Engineer: The target is a Streptomyces resolvase/invertase-type recombinase catalytic domain-containing protein: MILEPLTEQRHVTGPLVFGYLRLVRVSRARQLALTMAISDYCRRHELTLAGVYMERCSSTPYAFVGMLDALTATRSYGVVLPTPSHLGPKAIAAERRSQLTETGAHLLLIRGEQTAPPGEGAPSLAAGGTER

The starting nanobody, numbered sequentially, is: QLQLVESGGGLVQPGGSLRLSCEASGFTFSLYAMYWYRQAPGKQRELVAFILSTGSTYYADSVKGRFTISRDNAKNTVYLQMNSLRPEDTAIYYCVTFDLGDPNDPDYWGKGTPVTVSS

Folding the sequences together gives this model.
Amino acid sequence: MILEPLTEQRHVTGPLVFGYLRLVRVSRARQLALTMAISDYCRRHELTLAGVYMERCSSTPYAFVGMLDALTATRSYGVVLPTPSHLGPKAIAAERRSQLTETGAHLLLIRGEQTAPPGEGAPSLAAGGTER
Amino acid sequence: QLQLVESGGGLVQPGGSLRLSCEASGFTFSLYAMYWYRQAPGKQRELVAFILSTGSTYYADSVKGRFTISRDNAKNTVYLQMNSLRPEDTAIYYCVTFDLGDPNDPDYWGKGTPVTVSS
Repeated sequence: MILEPLTEQRHVTGPLVFGYLRLVRVSRARQLALTMAISDYCRRHELTLAGVYMERCSSTPYAFVGMLDALTATRSYGVVLPTPSHLGPKAIAAERRSQLTETGAHLLLIRGEQTAPPGEGAPSLAAGGTER
Repeated sequence: QLQLVESGGGLVQPGGSLRLSCEASGFTFSLYAMYWYRQAPGKQRELVAFILSTGSTYYADSVKGRFTISRDNAKNTVYLQMNSLRPEDTAIYYCVTFDLGDPNDPDYWGKGTPVTVSS
């Protein structure tokens, strides 16, 4: 799927992130709402959103691979998803989490956030982050 | 069970105003995005406006500046204030929702409320 760059007049003060959306069988209205939700999340958490990768084809994960390349190339802080289900079915999602971990980037969830594992180091948005 | 009940539709002259309401139940309203769609006779359903749980709004180009979406989380209600109505706004208006954070959650639709703009 294709990166959608943001048009903005912003000062750059927060950690750099990308968004990622799996939009297989998702309406245009839901796509717009999800994109806005990522933008709202980044604004509320003072993150700099560089763009949103959108996966529209379940059989060819070009958007996910492109996102991994972008995270590595830019040394971005993390990637924002609405829920873990955007990583795909359970087995694929487990592999994708491992690939994200290898980049060093943080997985940030808007909703369905769970308690972060102890000793993770970086703040989880659900599990005891104390800034904001 | 999730329910969406629209009201406030009716007959109005061009240039007039209507306020649609949609009362929601069966879910945690404050966490959901709320949408208004419309369907004119012989046409496909089209998105009119939506409002996120954060209050951020979107409007279709055809209604910008004339329609305002809002929500009252204490009353579990979303509103569509329609001003400067035109005959082409004639349609059945539907309240719609889904859980913003779960793409597998199905869309939920109300029964609709008819709006007729005619002299």

Analyst: All structures and binding effects here are predicted by a model, not measured in a laboratory.

Engineer: What does the first trial, N104R in the binder's CDR3, do?

Analyst: It probably scores below the starting design. Asn104 has no consistent target contact, and the arginine variant cannot be placed reliably, so the cause is unclear. The start remains the baseline.

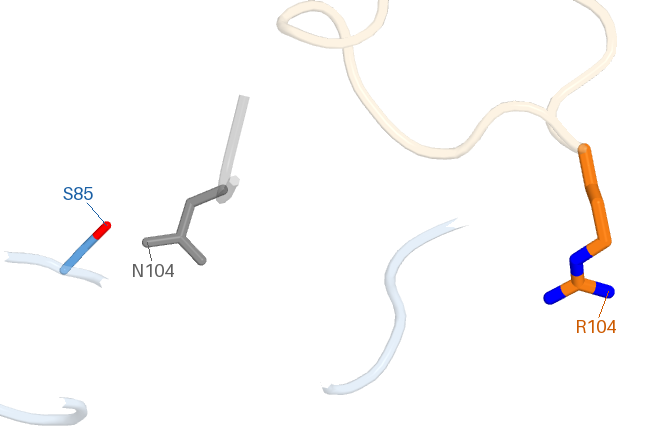
N104R near target Ser85, overlaid on the earlier pose, with the old side chain gray, the new one orange and target residues blue. In every panel, a dashed line is a polar contact in that particular model; the discussion ignores those that don't recur across predictions.

Engineer: And S56T, in CDR2?

Analyst: Computed binding goes down. Ser56 hydrogen-bonds to target Asp40, while the threonine variant's pose is uncertain. Threonine keeps a hydroxyl, so its extra methyl may be hard to accommodate.

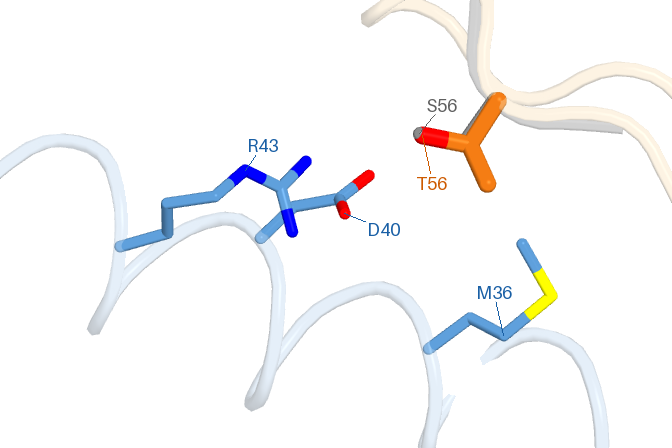
S56T overlaid on the earlier pose, with target Met36, Asp40 and Arg43.

Engineer: What about D105Q and D107L together in CDR3?

Analyst: The pair scores below the baseline. Target Arg30 hydrogen-bonds to the backbone of Asp105 and forms a salt bridge with Asp107; the variant has no dependable pose. Losing negative charge near that arginine may hurt, though neither mutation is isolated.

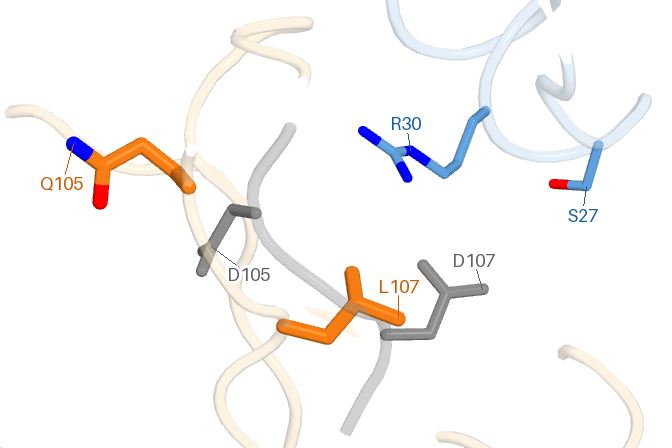
D105Q and D107L with target Ser27 and Arg30.

Engineer: How does G101L in CDR3 fare?

Analyst: It is expected to be a far stronger binder and becomes the baseline. Gly101 offers only a backbone hydrogen bond to target Thr83, whereas leucine rests against target Pro82, Ile110, Arg111 and Glu131. The pose shifts, bringing binder Leu31 and Tyr32 against target Arg132. Covering a partly hydrophobic patch plausibly explains the gain.

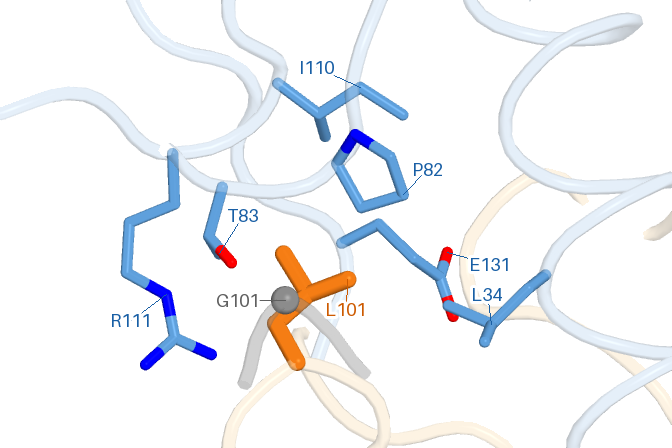
G101L with target Pro82, Thr83, Ile110, Arg111 and Glu131.

Engineer: What happens with L52Q in CDR2?

Analyst: Computed binding goes down sharply. Leu52 touches target Ala33, Met36 and Glu131, and with glutamine the binder's placement becomes unreliable. A long polar side chain may fit poorly against the helical alanine and methionine.

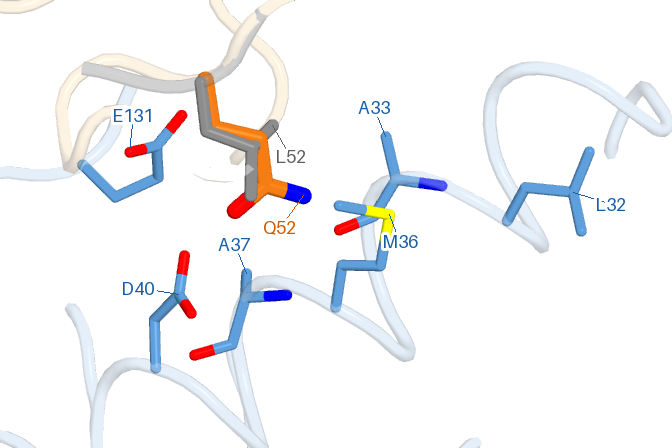
L52Q overlaid on the earlier pose, with target Ala33, Met36 and Glu131.

Engineer: Back at position 56, what about S56L?

Analyst: It is far inferior by the score. Leucine touches target Asp40 but cannot replace serine's hydrogen bond. CDR1 also loses backbone bonds to target Arg132, although CDR3 gains contacts. Taken with threonine, this suggests the site prefers a small, unbranched hydrogen-bond donor.

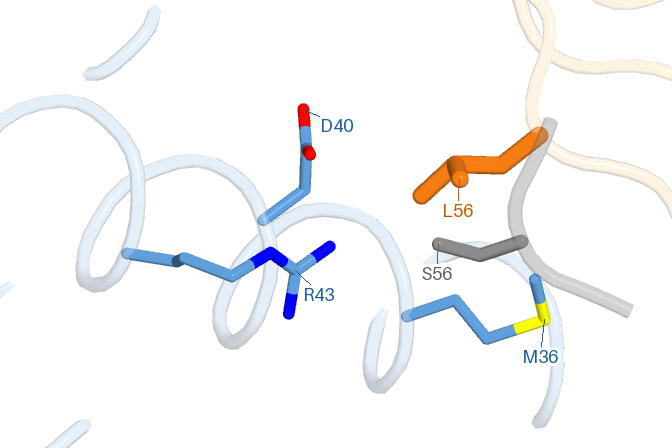
S56L with target Met36, Asp40 and Arg43.

Engineer: And F98N, in CDR3?

Analyst: This mutation is expected to enhance affinity and joins the baseline. Both side chains lie against target Arg30, but with asparagine the backbones of binder Asp99 and Leu100 also hydrogen-bond to it. Binder Leu52 reaches target Ala37, while Leu31 and Tyr32 leave target Arg132. The smaller residue may let the loop settle around Arg30.

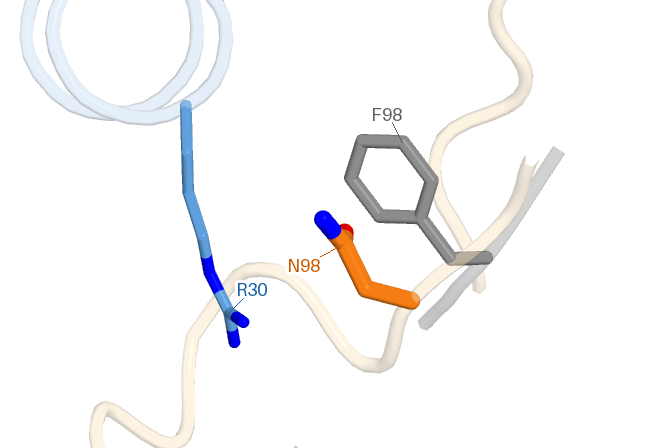
F98N with target Arg30.

Engineer: Next door, what does D99E do?

Analyst: The score is essentially unchanged, so Asp99 stays. Glutamate keeps both the backbone bond to target Arg30 and the salt bridge with target Arg111. Charge seems to matter more than length here.

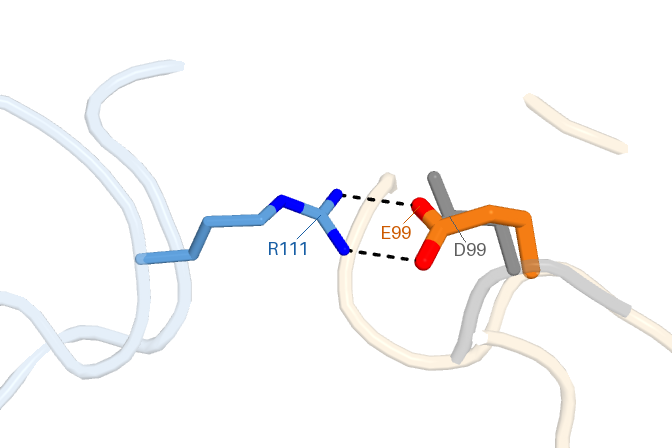
D99E with target Arg111.

Engineer: And D102S, further along the loop?

Analyst: Computed binding holds about level, and Asp102 is retained. Either residue bonds to target Arg30 through its backbone, which may make the side chain dispensable. Neighbouring binder residues lose contacts with target Arg30, Thr83 and His86, at no evident cost.

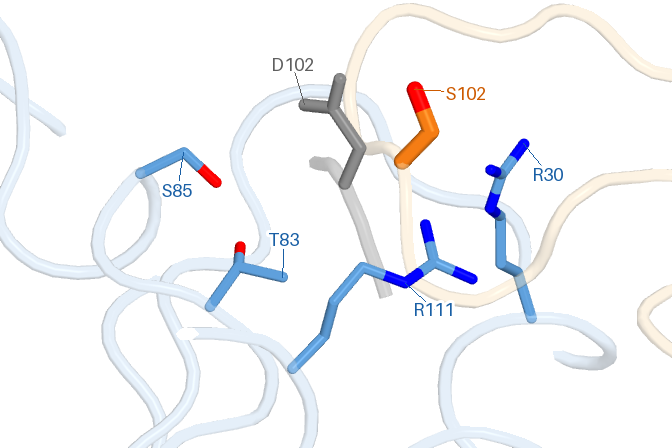
D102S with target Arg30, Thr83, Ser85 and Arg111.

Engineer: What comes of reversing a CDR3 charge with D107R?

Analyst: The variant is expected to be a far weaker binder. The salt bridge with target Arg30 disappears, Arg107 finds no lasting partner, and the binder sits differently. This supports the inference that an acid here helps anchor the loop.

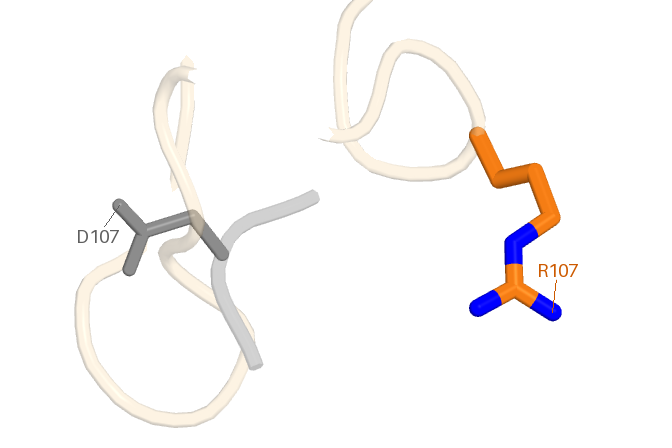
D107R with the old binder overlaid on the new pose and no target residue close enough to draw.

Engineer: How about Y58L in CDR2?

Analyst: It scores about even with the baseline, which keeps Tyr58. Tyrosine leans on target Leu32; leucine instead meets target Met36, as does binder Ser56. One hydrophobic contact apparently substitutes for another.

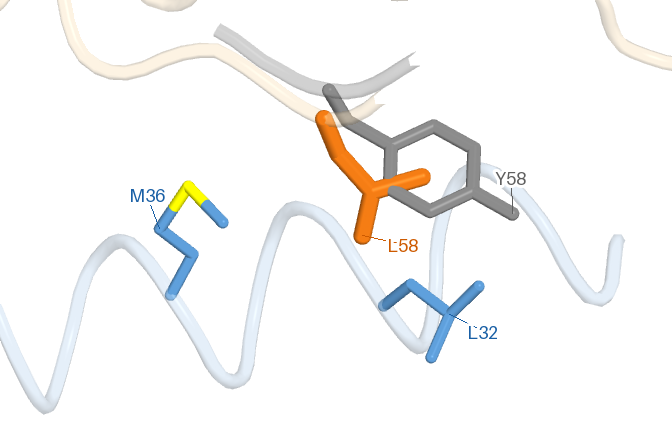
Y58L with target Leu32 and Met36.

Engineer: Returning to position 98, what about N98R?

Analyst: It scores far below the baseline. Like asparagine, arginine touches target Arg30, but it brings a positive charge alongside it. The pose shifts, and binder Tyr35, Pro103 and Asp105 lose contacts with target Ala29, His86 and Arg30, respectively. Repulsion and bulk are likely causes.

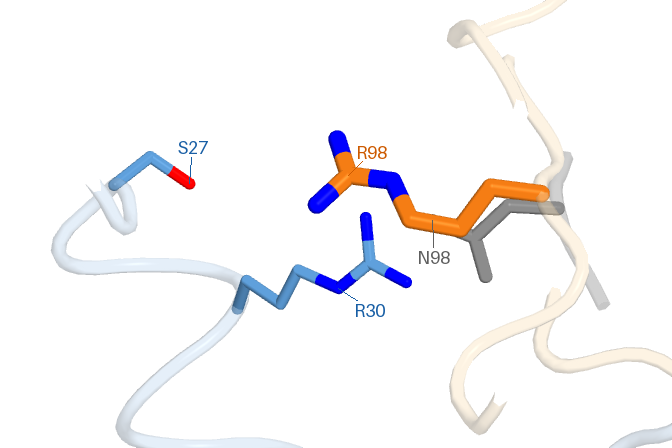
N98R with target Ser27 and Arg30, the old binder overlaid on the new pose.

Engineer: What about a trial combining L52D in CDR2 with P103A in CDR3?

Analyst: Computed binding goes up, and both enter the baseline. Ala103 keeps proline's contacts with target Ser85 and His86 and adds a backbone hydrogen bond to Ser85. Asp52 gives up leucine's packing against target Ala33, Met36 and Ala37 and sits near the like-charged target Asp40, which loses its bond to binder Thr54. The new backbone bond may outweigh those apparent costs, but neither mutation can be credited alone.

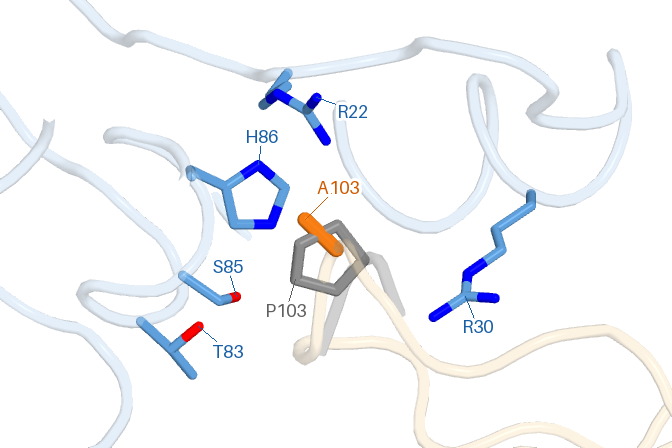
P103A with target Arg22, Ser85 and His86.

Engineer: And A103R at that same CDR3 position?

Analyst: It is inferior by the score. Arginine still touches target Ser85 and His86 and bonds to the backbone of target Arg22, but approaches that residue's positive charge. The backbone bond to Ser85 goes, as does binder Leu101's to His86. Those losses and repulsion may outweigh the added contact.

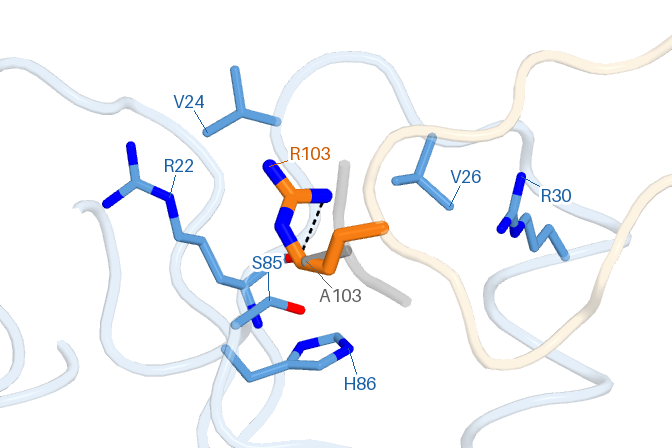
A103R with target Arg22, Ser85 and His86.

Engineer: What does L100P in CDR3 do?

Analyst: It is expected to reduce affinity greatly. Leu100 nestles against target Ala33 and Leu34 and bonds through its backbone to target Arg30; proline only grazes them. Binder Leu101 also loses target Ile110, though Asp102 gains a bond to target Ser85. Proline's short, rigid ring probably sacrifices packing and distorts the loop.

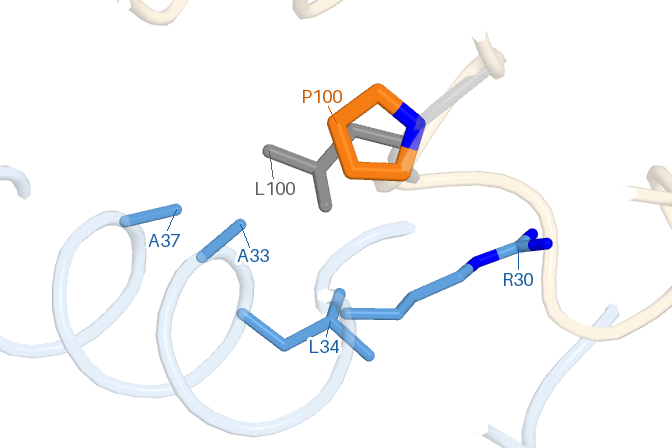
L100P with target Arg30, Ala33, Leu34 and Ala37.

Engineer: Which design comes out best overall?

Analyst: The one carrying L52D, F98N, G101L and P103A, which scores far above the start and has a confidently predicted interface: QLQLVESGGGLVQPGGSLRLSCEASGFTFSLYAMYWYRQAPGKQRELVAFIDSTGSTYYADSVKGRFTISRDNAKNTVYLQMNSLRPEDTAIYYCVTNDLLDANDPDYWGKGTPVTVSS

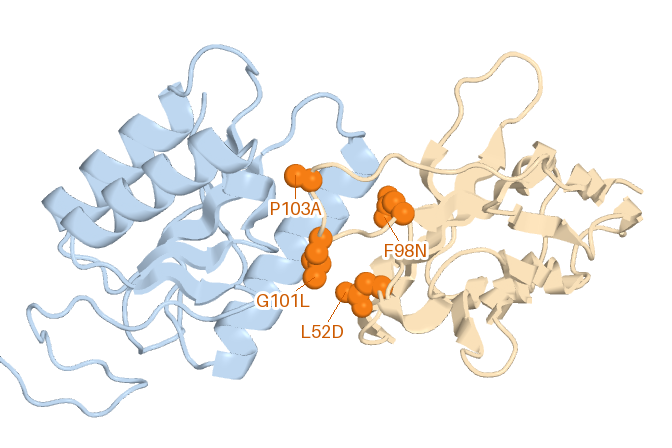
The final complex, with the target pale blue, the binder pale orange and side chains that differ from the start as orange spheres.

Engineer: So what does this target want from a binder?

Analyst: The predictions favor a CDR3 that surrounds target Arg30 with backbone hydrogen bonds, a compact neutral residue at 98 and an acid at 107. They also favor leucines at 100 and 101, against target Leu34 and Ile110 respectively, and accept either acid at 99 opposite target Arg111.

Along the target helix, binder Tyr35, Tyr37 and Leu47 cover Ala29, while Phe50 and tyrosine or leucine at 58 cover the Leu32 and Met36 patch. Serine at 56 suits target Asp40. Binder Asp52 and Ala103 are supported as a pair.

The predictions disfavor arginine at 98, 103, 107 and probably 104, proline at 100, glutamine at 52, and threonine or leucine at 56.